User: The target is a winged helix DNA-binding domain-containing protein from an unclassified Candidatus Micrarchaeota, and the binder is a 67-residue minibinder.
Target sequence: MPASLPDIVSDSKALNSKVFSLPRLLILSSLDELPERESAQYRELKGALGLGDGVLFANLKALLQMGYIQEGEAKVEERNMTVYSIAKEGKEELKRLREWFLKWINLGGENEGHK
Starting binder, the first reference: MIEELKESVKNAKDKIKKAKELAAIIFAGKGSDKEEEAKKLAKEVIKESDPETAKQLTELYNHFFNQ
Structures and outcomes here are all computed: each result is a predicted change in binding, not one measured in a lab. The first step is the mutation A19V. A19 is on the binder's helix 2, where it packs against the target's L5 and its backbone hydrogen-bonds to the target's W104. Is the predicted effect of A19V on affinity positive, negative, or null?

Expert: Negative, by a plain margin, so the reference stays as it was. The model doesn't place V19 reliably enough to read its contacts. A likely reason is size: valine is bulkier than alanine, and the space beside L5 and W104 may be too tight for it.

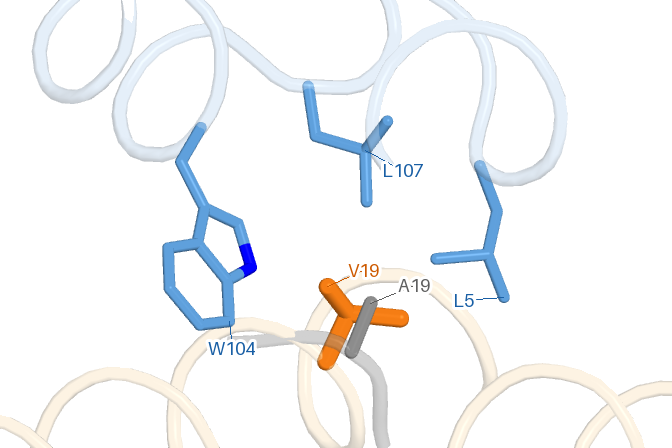
Close-up of A19V, with the old side chain in gray, the new one in orange and the target's L5, W104 and L107 in blue. The close-ups each come from a single predicted structure, whose polar contacts are dashed; the text counts only contacts that most of the models share.

User: Next is L60F, on helix 4 of the binder. L60 sits against the target's I8, V9 and W104. Would L60F be predicted to make the binder better?

Expert: Probably not; it looks plainly worse, and the reference is unchanged. The pose of F60 is too uncertain to say what it touches. Phenylalanine is still hydrophobic, so the problem may be its larger size in a spot that leucine already fills.

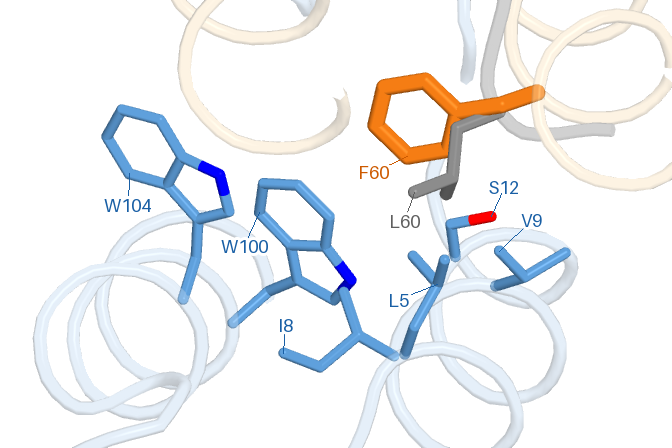
Close-up of L60F, with the target's L5, I8, V9, S12, W100 and W104.

User: The next step is K30L, in the loop after helix 2. The K30 side chain hydrogen-bonds to the backbone of the target's S17 and lies against the target's S21. Is K30L predicted to let the binder engage the target more strongly?

Expert: No, less strongly, and plainly so. The reference keeps K30. No trustworthy placement emerges for L30, but leucine can't form a side-chain hydrogen bond, so the link to S17 has to go. That loss probably contributes.

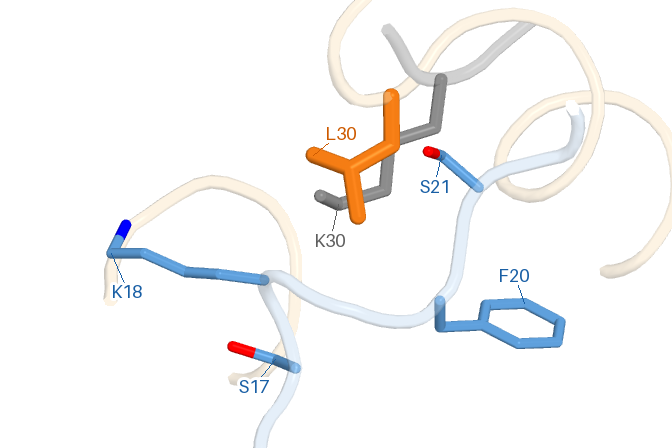
Close-up of K30L, with the target's S17, K18, F20 and S21.

User: Back to position 19, this time with a polar residue: A19N. The alanine still touches the target's L5, with its backbone bonded to the target's W104. Is the predicted effect of A19N on affinity positive, negative, or null?

Expert: Negative, again plainly, and A19 stays in the reference. The contacts of N19 can't be read with confidence. Asparagine is both larger than alanine and polar, and neither property seems to suit a place next to L5.

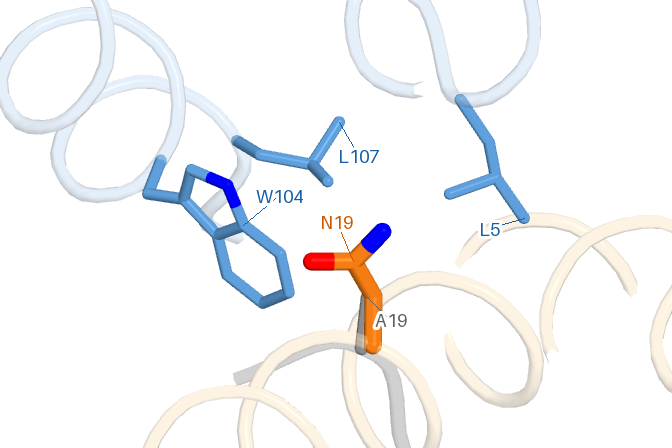
Close-up of A19N, with the target's L5, W104 and L107.

User: Now H63K, near the end of the binder's helix 4. The H63 side chain hydrogen-bonds to the backbone of the target's S12 and L15, its own backbone bonds to the target's S17, and it packs against the target's S12, K13 and S17. Would H63K be predicted to make the binder better?

Expert: Probably, yes; the predicted gain is plain, and H63K is carried into the reference. K63 keeps all of those hydrogen bonds but packs only on S17. Elsewhere, the binder's K30 no longer packs on the target's S21, and the salt bridge between the binder's E59 and the target's K13 is gone. The list of contacts gets shorter, so it doesn't explain the gain. It shows only that lysine can do the same hydrogen bonding as histidine here.

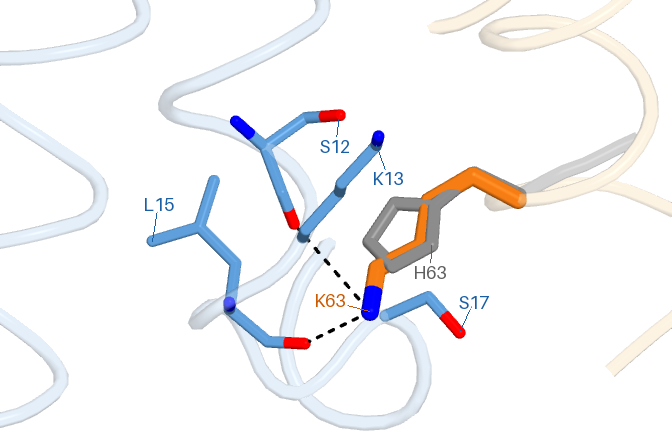
Close-up of H63K, with the target's S12, K13, L15 and S17.

User: On the reference with K63, the next mutation is I26A, on helix 2. I26 packs against the target's F20 and W104. Is I26A predicted to let the binder engage the target more strongly?

Expert: No, far less strongly, so I26 stays. The model is unsure how A26 would sit. Alanine is much smaller than isoleucine, so it probably gives up most of the hydrophobic contact with those two aromatic residues.

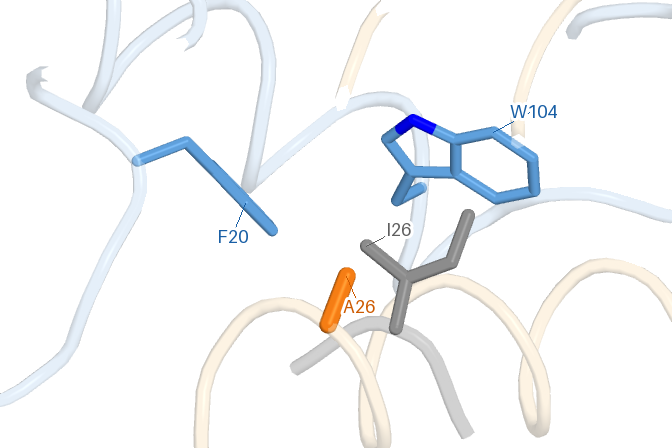
Close-up of I26A, with the target's F20 and W104.

User: Then K20M, also on helix 2. The K20 side chain hydrogen-bonds to the backbone of the target's L107 and packs on that same residue. Is the predicted effect of K20M on affinity positive, negative, or null?

Expert: Negative, and large. The reference keeps K20. No dependable contacts can be given for M20. Methionine is about as long as lysine but has no charge and can't donate a hydrogen bond, so the polar end of the lysine is probably what matters.

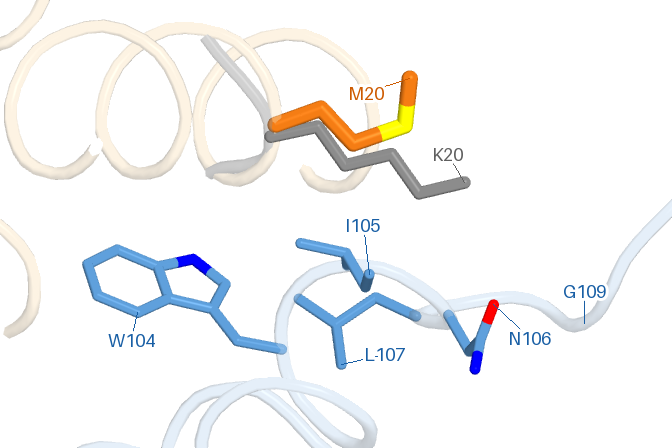
Close-up of K20M, the variant laid onto the earlier design's pose, with the target's W104, I105, N106, L107 and G109.

User: The neighboring residue comes next: E21I. E21 is on helix 2 and makes no steady contact with the target. Would E21I be predicted to make the binder better?

Expert: Probably, yes; the predicted gain is large, and E21I joins H63K in the reference. I21 doesn't touch the target steadily either. The one new contact is next door, where the binder's K20 forms a salt bridge with the target's E112. Removing a negative charge beside K20 may leave that lysine freer to pair with E112, though this is an inference and may not account for the whole gain.

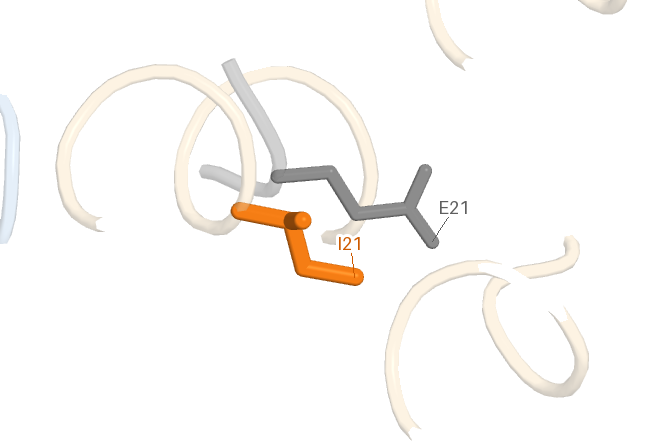
Close-up of E21I, where no target residue is close enough to be drawn.

User: Another helix 2 residue without a steady target contact is A28, and the step is A28I. Is A28I predicted to let the binder engage the target more strongly?

Expert: No, about as strongly, so the reference keeps A28. I28 makes no steady contact with the target, which fits a flat result. Set beside E21I, it suggests that adding isoleucine away from the interface isn't a benefit in itself.

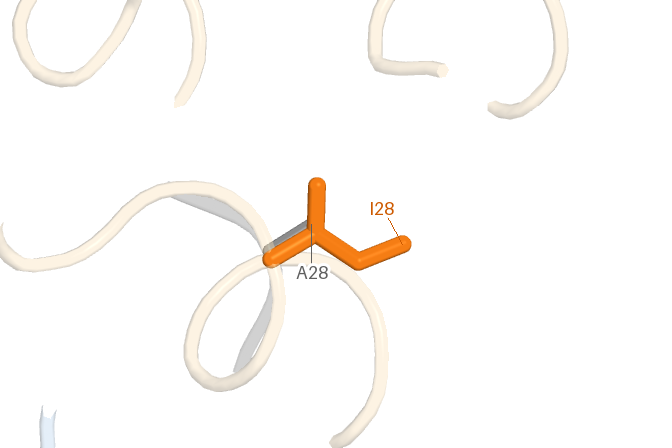
Close-up of A28I, where no target residue is close enough to be drawn.

User: Next is G31A, in the loop after helix 2. G31 only grazes the target's S21 and P23. Is the predicted effect of G31A on affinity positive, negative, or null?

Expert: Negative, and large; G31 stays. A31 does gain a contact with the target's L22, but the binder's F27 loses its own contact with L22. K30 also loses its hydrogen bond to the backbone of S17, and K20 its salt bridge with E112. Even one added methyl group seems to disturb better contacts nearby.

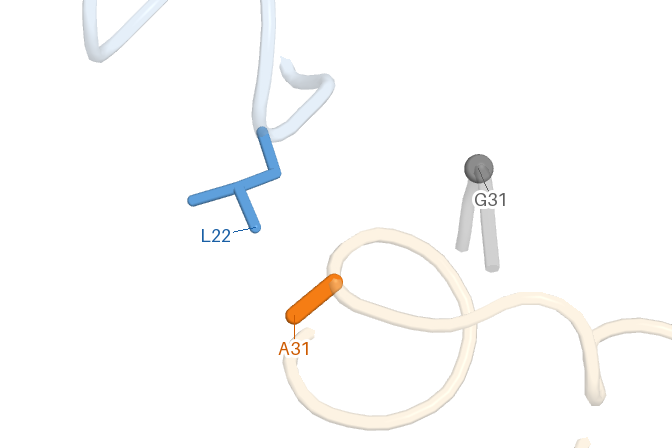
Close-up of G31A, the old binder laid onto the new pose, with the target's L22.

User: The same glycine is tried with a much larger side chain, G31L. Would G31L be predicted to make the binder better?

Expert: Probably not; it looks far worse, and the reference doesn't change. L31 packs on the target's S21 and L22, and the binder's L60 gains a contact with the target's W100. Against that, F27 again loses L22, while K20 loses both its packing on I105 and its salt bridge with E112. As with alanine, the new side chain probably takes the place of F27 at L22.

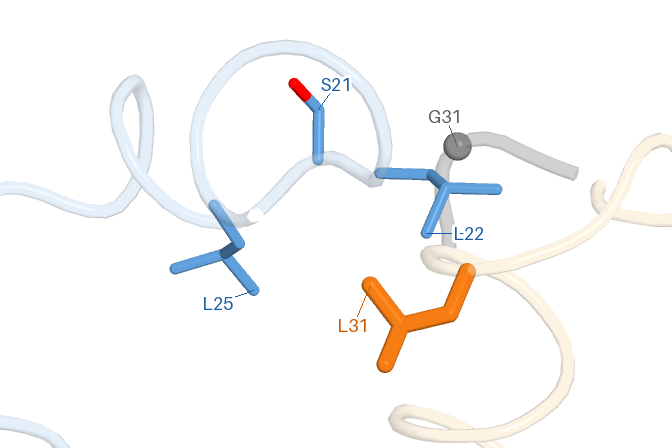
Close-up of G31L, the old binder laid onto the new pose, with the target's S21, L22 and L25.

User: Position 19 returns with an acidic residue, A19D. As before, A19 packs on the target's L5 and its backbone bonds to W104. Is A19D predicted to let the binder engage the target more strongly?

Expert: No, far less strongly, so A19 remains. The backbone hydrogen bond to W104 survives, but the packing on L5 doesn't. The binder's Q56 picks up the target's V9, while K20 loses its salt bridge with E112. Valine, asparagine and aspartate have all failed here in the predictions, and all are larger than alanine; a charge next to a leucine probably makes matters worse.

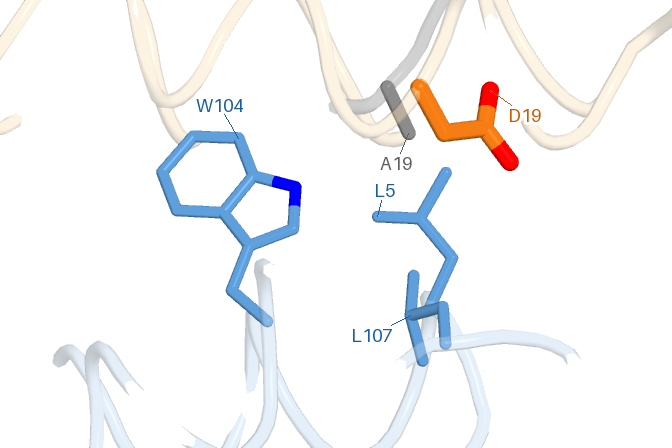
Close-up of A19D, with the target's L5, W104 and L107.

User: Next comes L22Y, on helix 2, where L22 packs on the target's W104. Is the predicted effect of L22Y on affinity positive, negative, or null?

Expert: Negative, and large; the reference keeps L22. Y22 has no steady contact with the target. A19 loses both L5 and its backbone bond to W104, and K20 stops packing on I105, though it gains a hydrogen bond to that residue's backbone. Q56 also gains V9. Tyrosine is probably too bulky to sit where leucine does.

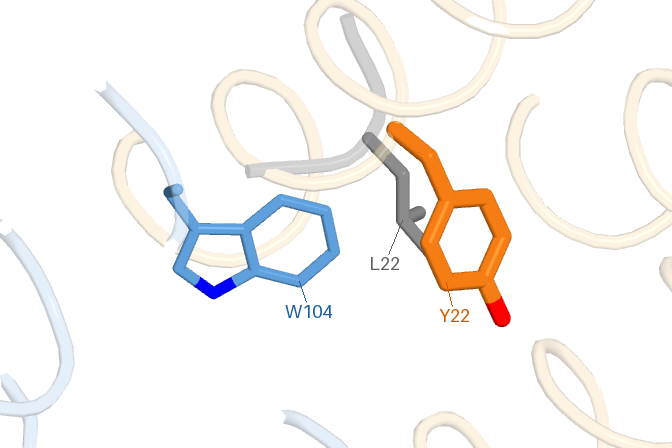
Close-up of L22Y, with the target's W104.

User: On helix 4, the step is F64T. F64 packs on the target's S17, F20 and W100. Would F64T be predicted to make the binder better?

Expert: Probably not; it looks far worse, and F64 stays. T64 can't be positioned with any certainty. Threonine is small, partly polar and not aromatic, so it probably can't replace the broad hydrophobic surface that phenylalanine offers F20 and W100.

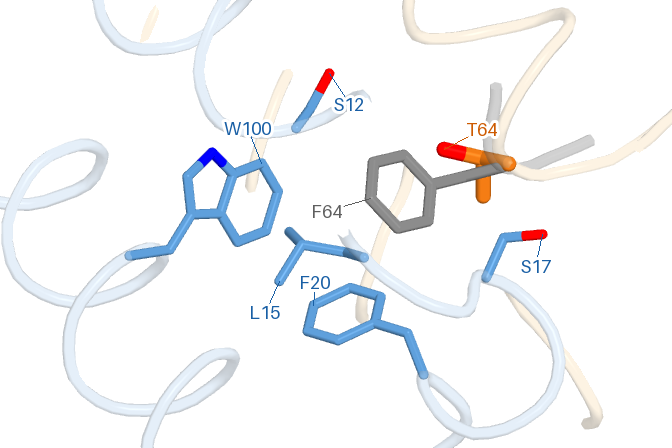
Close-up of F64T, the variant laid onto the earlier design's pose, with the target's S12, L15, S17, F20 and W100.

User: L60 comes up again, now as L60S. The leucine still packs on the target's I8, V9 and W104. Is L60S predicted to let the binder engage the target more strongly?

Expert: No, far less strongly, and the reference holds. The model gives no clear position for S60. Serine is small and polar, a poor match for three hydrophobic neighbors.

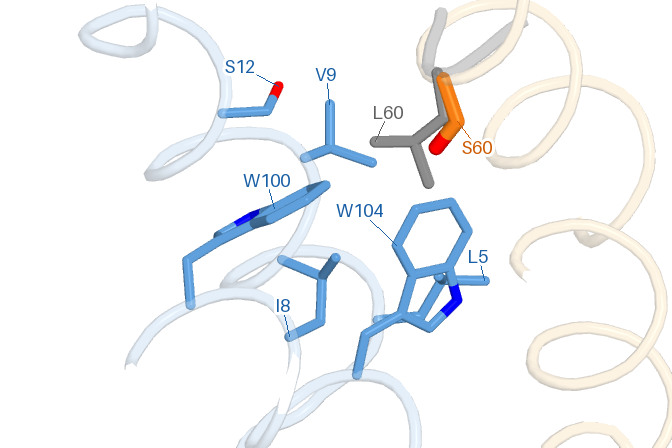
Close-up of L60S, the variant laid onto the earlier design's pose, with the target's L5, I8, V9, S12, W100 and W104.

User: And L60Q, which keeps more of the length but is polar? Is its predicted effect on affinity positive, negative, or null?

Expert: Negative, and large once more, so L60 stays. The contacts of Q60 remain unresolved. Since glutamine is not much different from leucine in size, polarity is the likelier fault. Across the three mutations, this site seems to want a hydrophobic side chain no bigger than leucine.

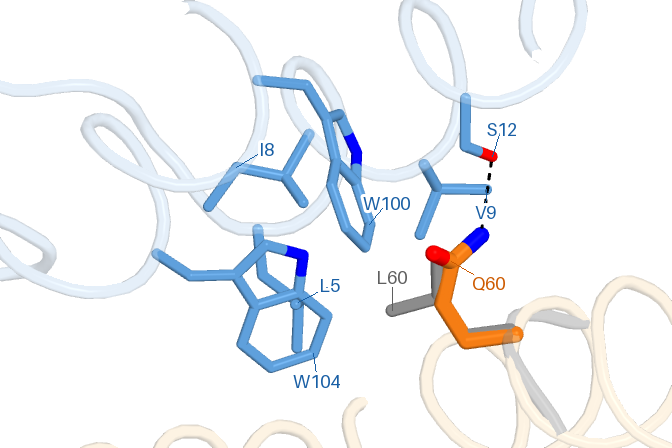
Close-up of L60Q, with the target's L5, I8, V9, S12, W100 and W104.

User: The next step is E59A, on helix 4. In the current reference, E59 packs on the target's V9 and no longer has its salt bridge to the target's K13. Would E59A be predicted to make the binder better?

Expert: Probably not; it looks unchanged, and the reference keeps E59. A59 has only a faint contact with V9, while the binder's K63 gains packing on the target's S12. With the salt bridge already absent, the glutamate probably had little left to lose.

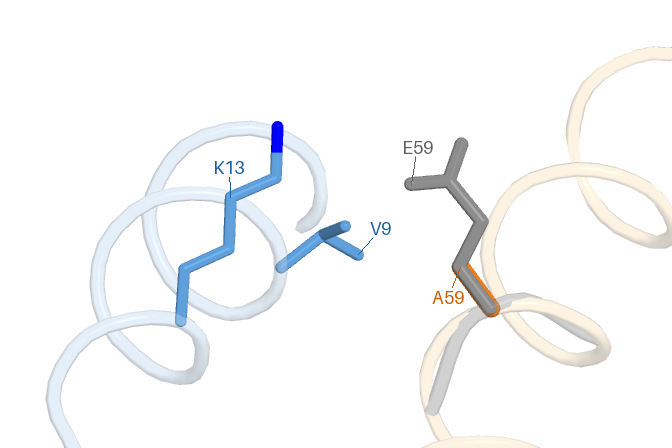
Close-up of E59A, with the target's V9 and K13.

User: Then Q56M, also on helix 4, where Q56 packs on the target's L5 and P6. Is Q56M predicted to let the binder engage the target more strongly?

Expert: No, about as strongly, so Q56 stays. M56 keeps L5 and P6 and adds V9, as a hydrophobic side chain might, but K20 loses its salt bridge with E112. The two changes may offset each other.

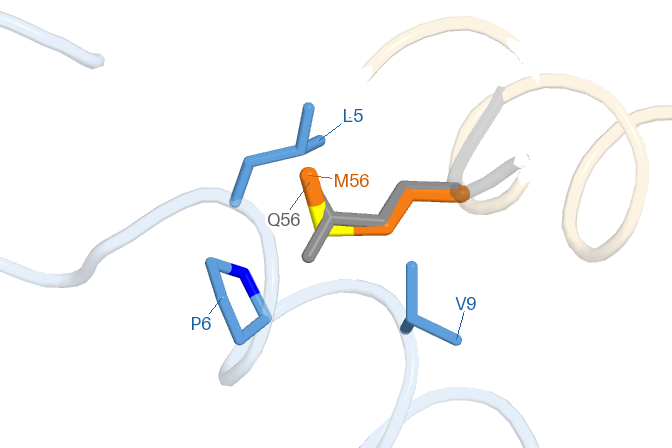
Close-up of Q56M, with the target's L5, P6 and V9.

User: Which design is the overall best, then?

Expert: The reference carrying E21I/H63K, which is predicted to bind far better than the starting design.
Final binder: MIEELKESVKNAKDKIKKAKILAAIIFAGKGSDKEEEAKKLAKEVIKESDPETAKQLTELYNKFFNQ

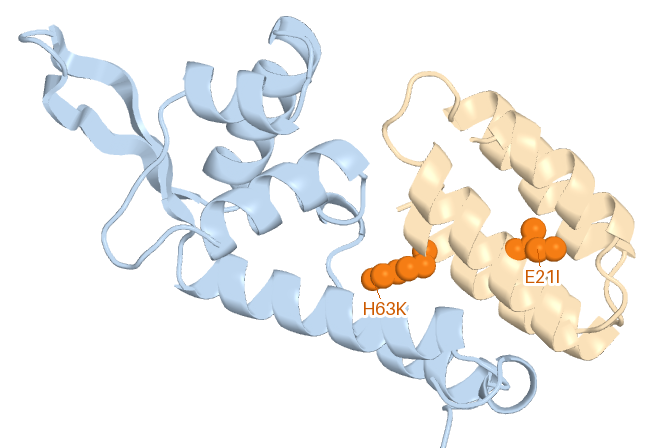
The whole final complex, with the target in pale blue, the binder in pale orange and the side chains that differ from the start as orange spheres.

User: What does this target want from a binder?

Expert: The predictions favor two binder helices that cover a greasy patch on the target, with polar contacts at its edges. On helix 2, L22 and I26 should stay hydrophobic, since L22 meets W104 and I26 meets both F20 and W104. On helix 4, L60 covers I8, V9 and W104, and F64 covers S17, F20 and W100. L60 did worse as a larger, a smaller or a polar residue, and F64 did much worse as threonine. F27, packed among F20, L22, L25 and F101, looks important too, but it was never mutated.

Position 19 calls for something as small as alanine, and position 31 for glycine, because every larger residue tried at either was predicted to be worse. New contacts did not rescue G31A or G31L.

At the edges, lysine suits positions 20, 30 and 63. K20 and K30 reach backbone groups on L107 and S17, and replacing either with a hydrophobic residue was predicted to hurt. K63 reaches the backbone of S12 and L15 and was predicted to beat histidine, for reasons the contacts leave open. The salt bridge from K20 to E112 appeared along with the gain from E21I, but Q56M lost it at no predicted cost, so it is better treated as a help than as a requirement.

Positions 28, 56 and 59 tolerated the one change tried at each. What to avoid is bulk at 19 and 31, polar residues at 60, and the loss of large hydrophobic side chains facing F20, W100 and W104.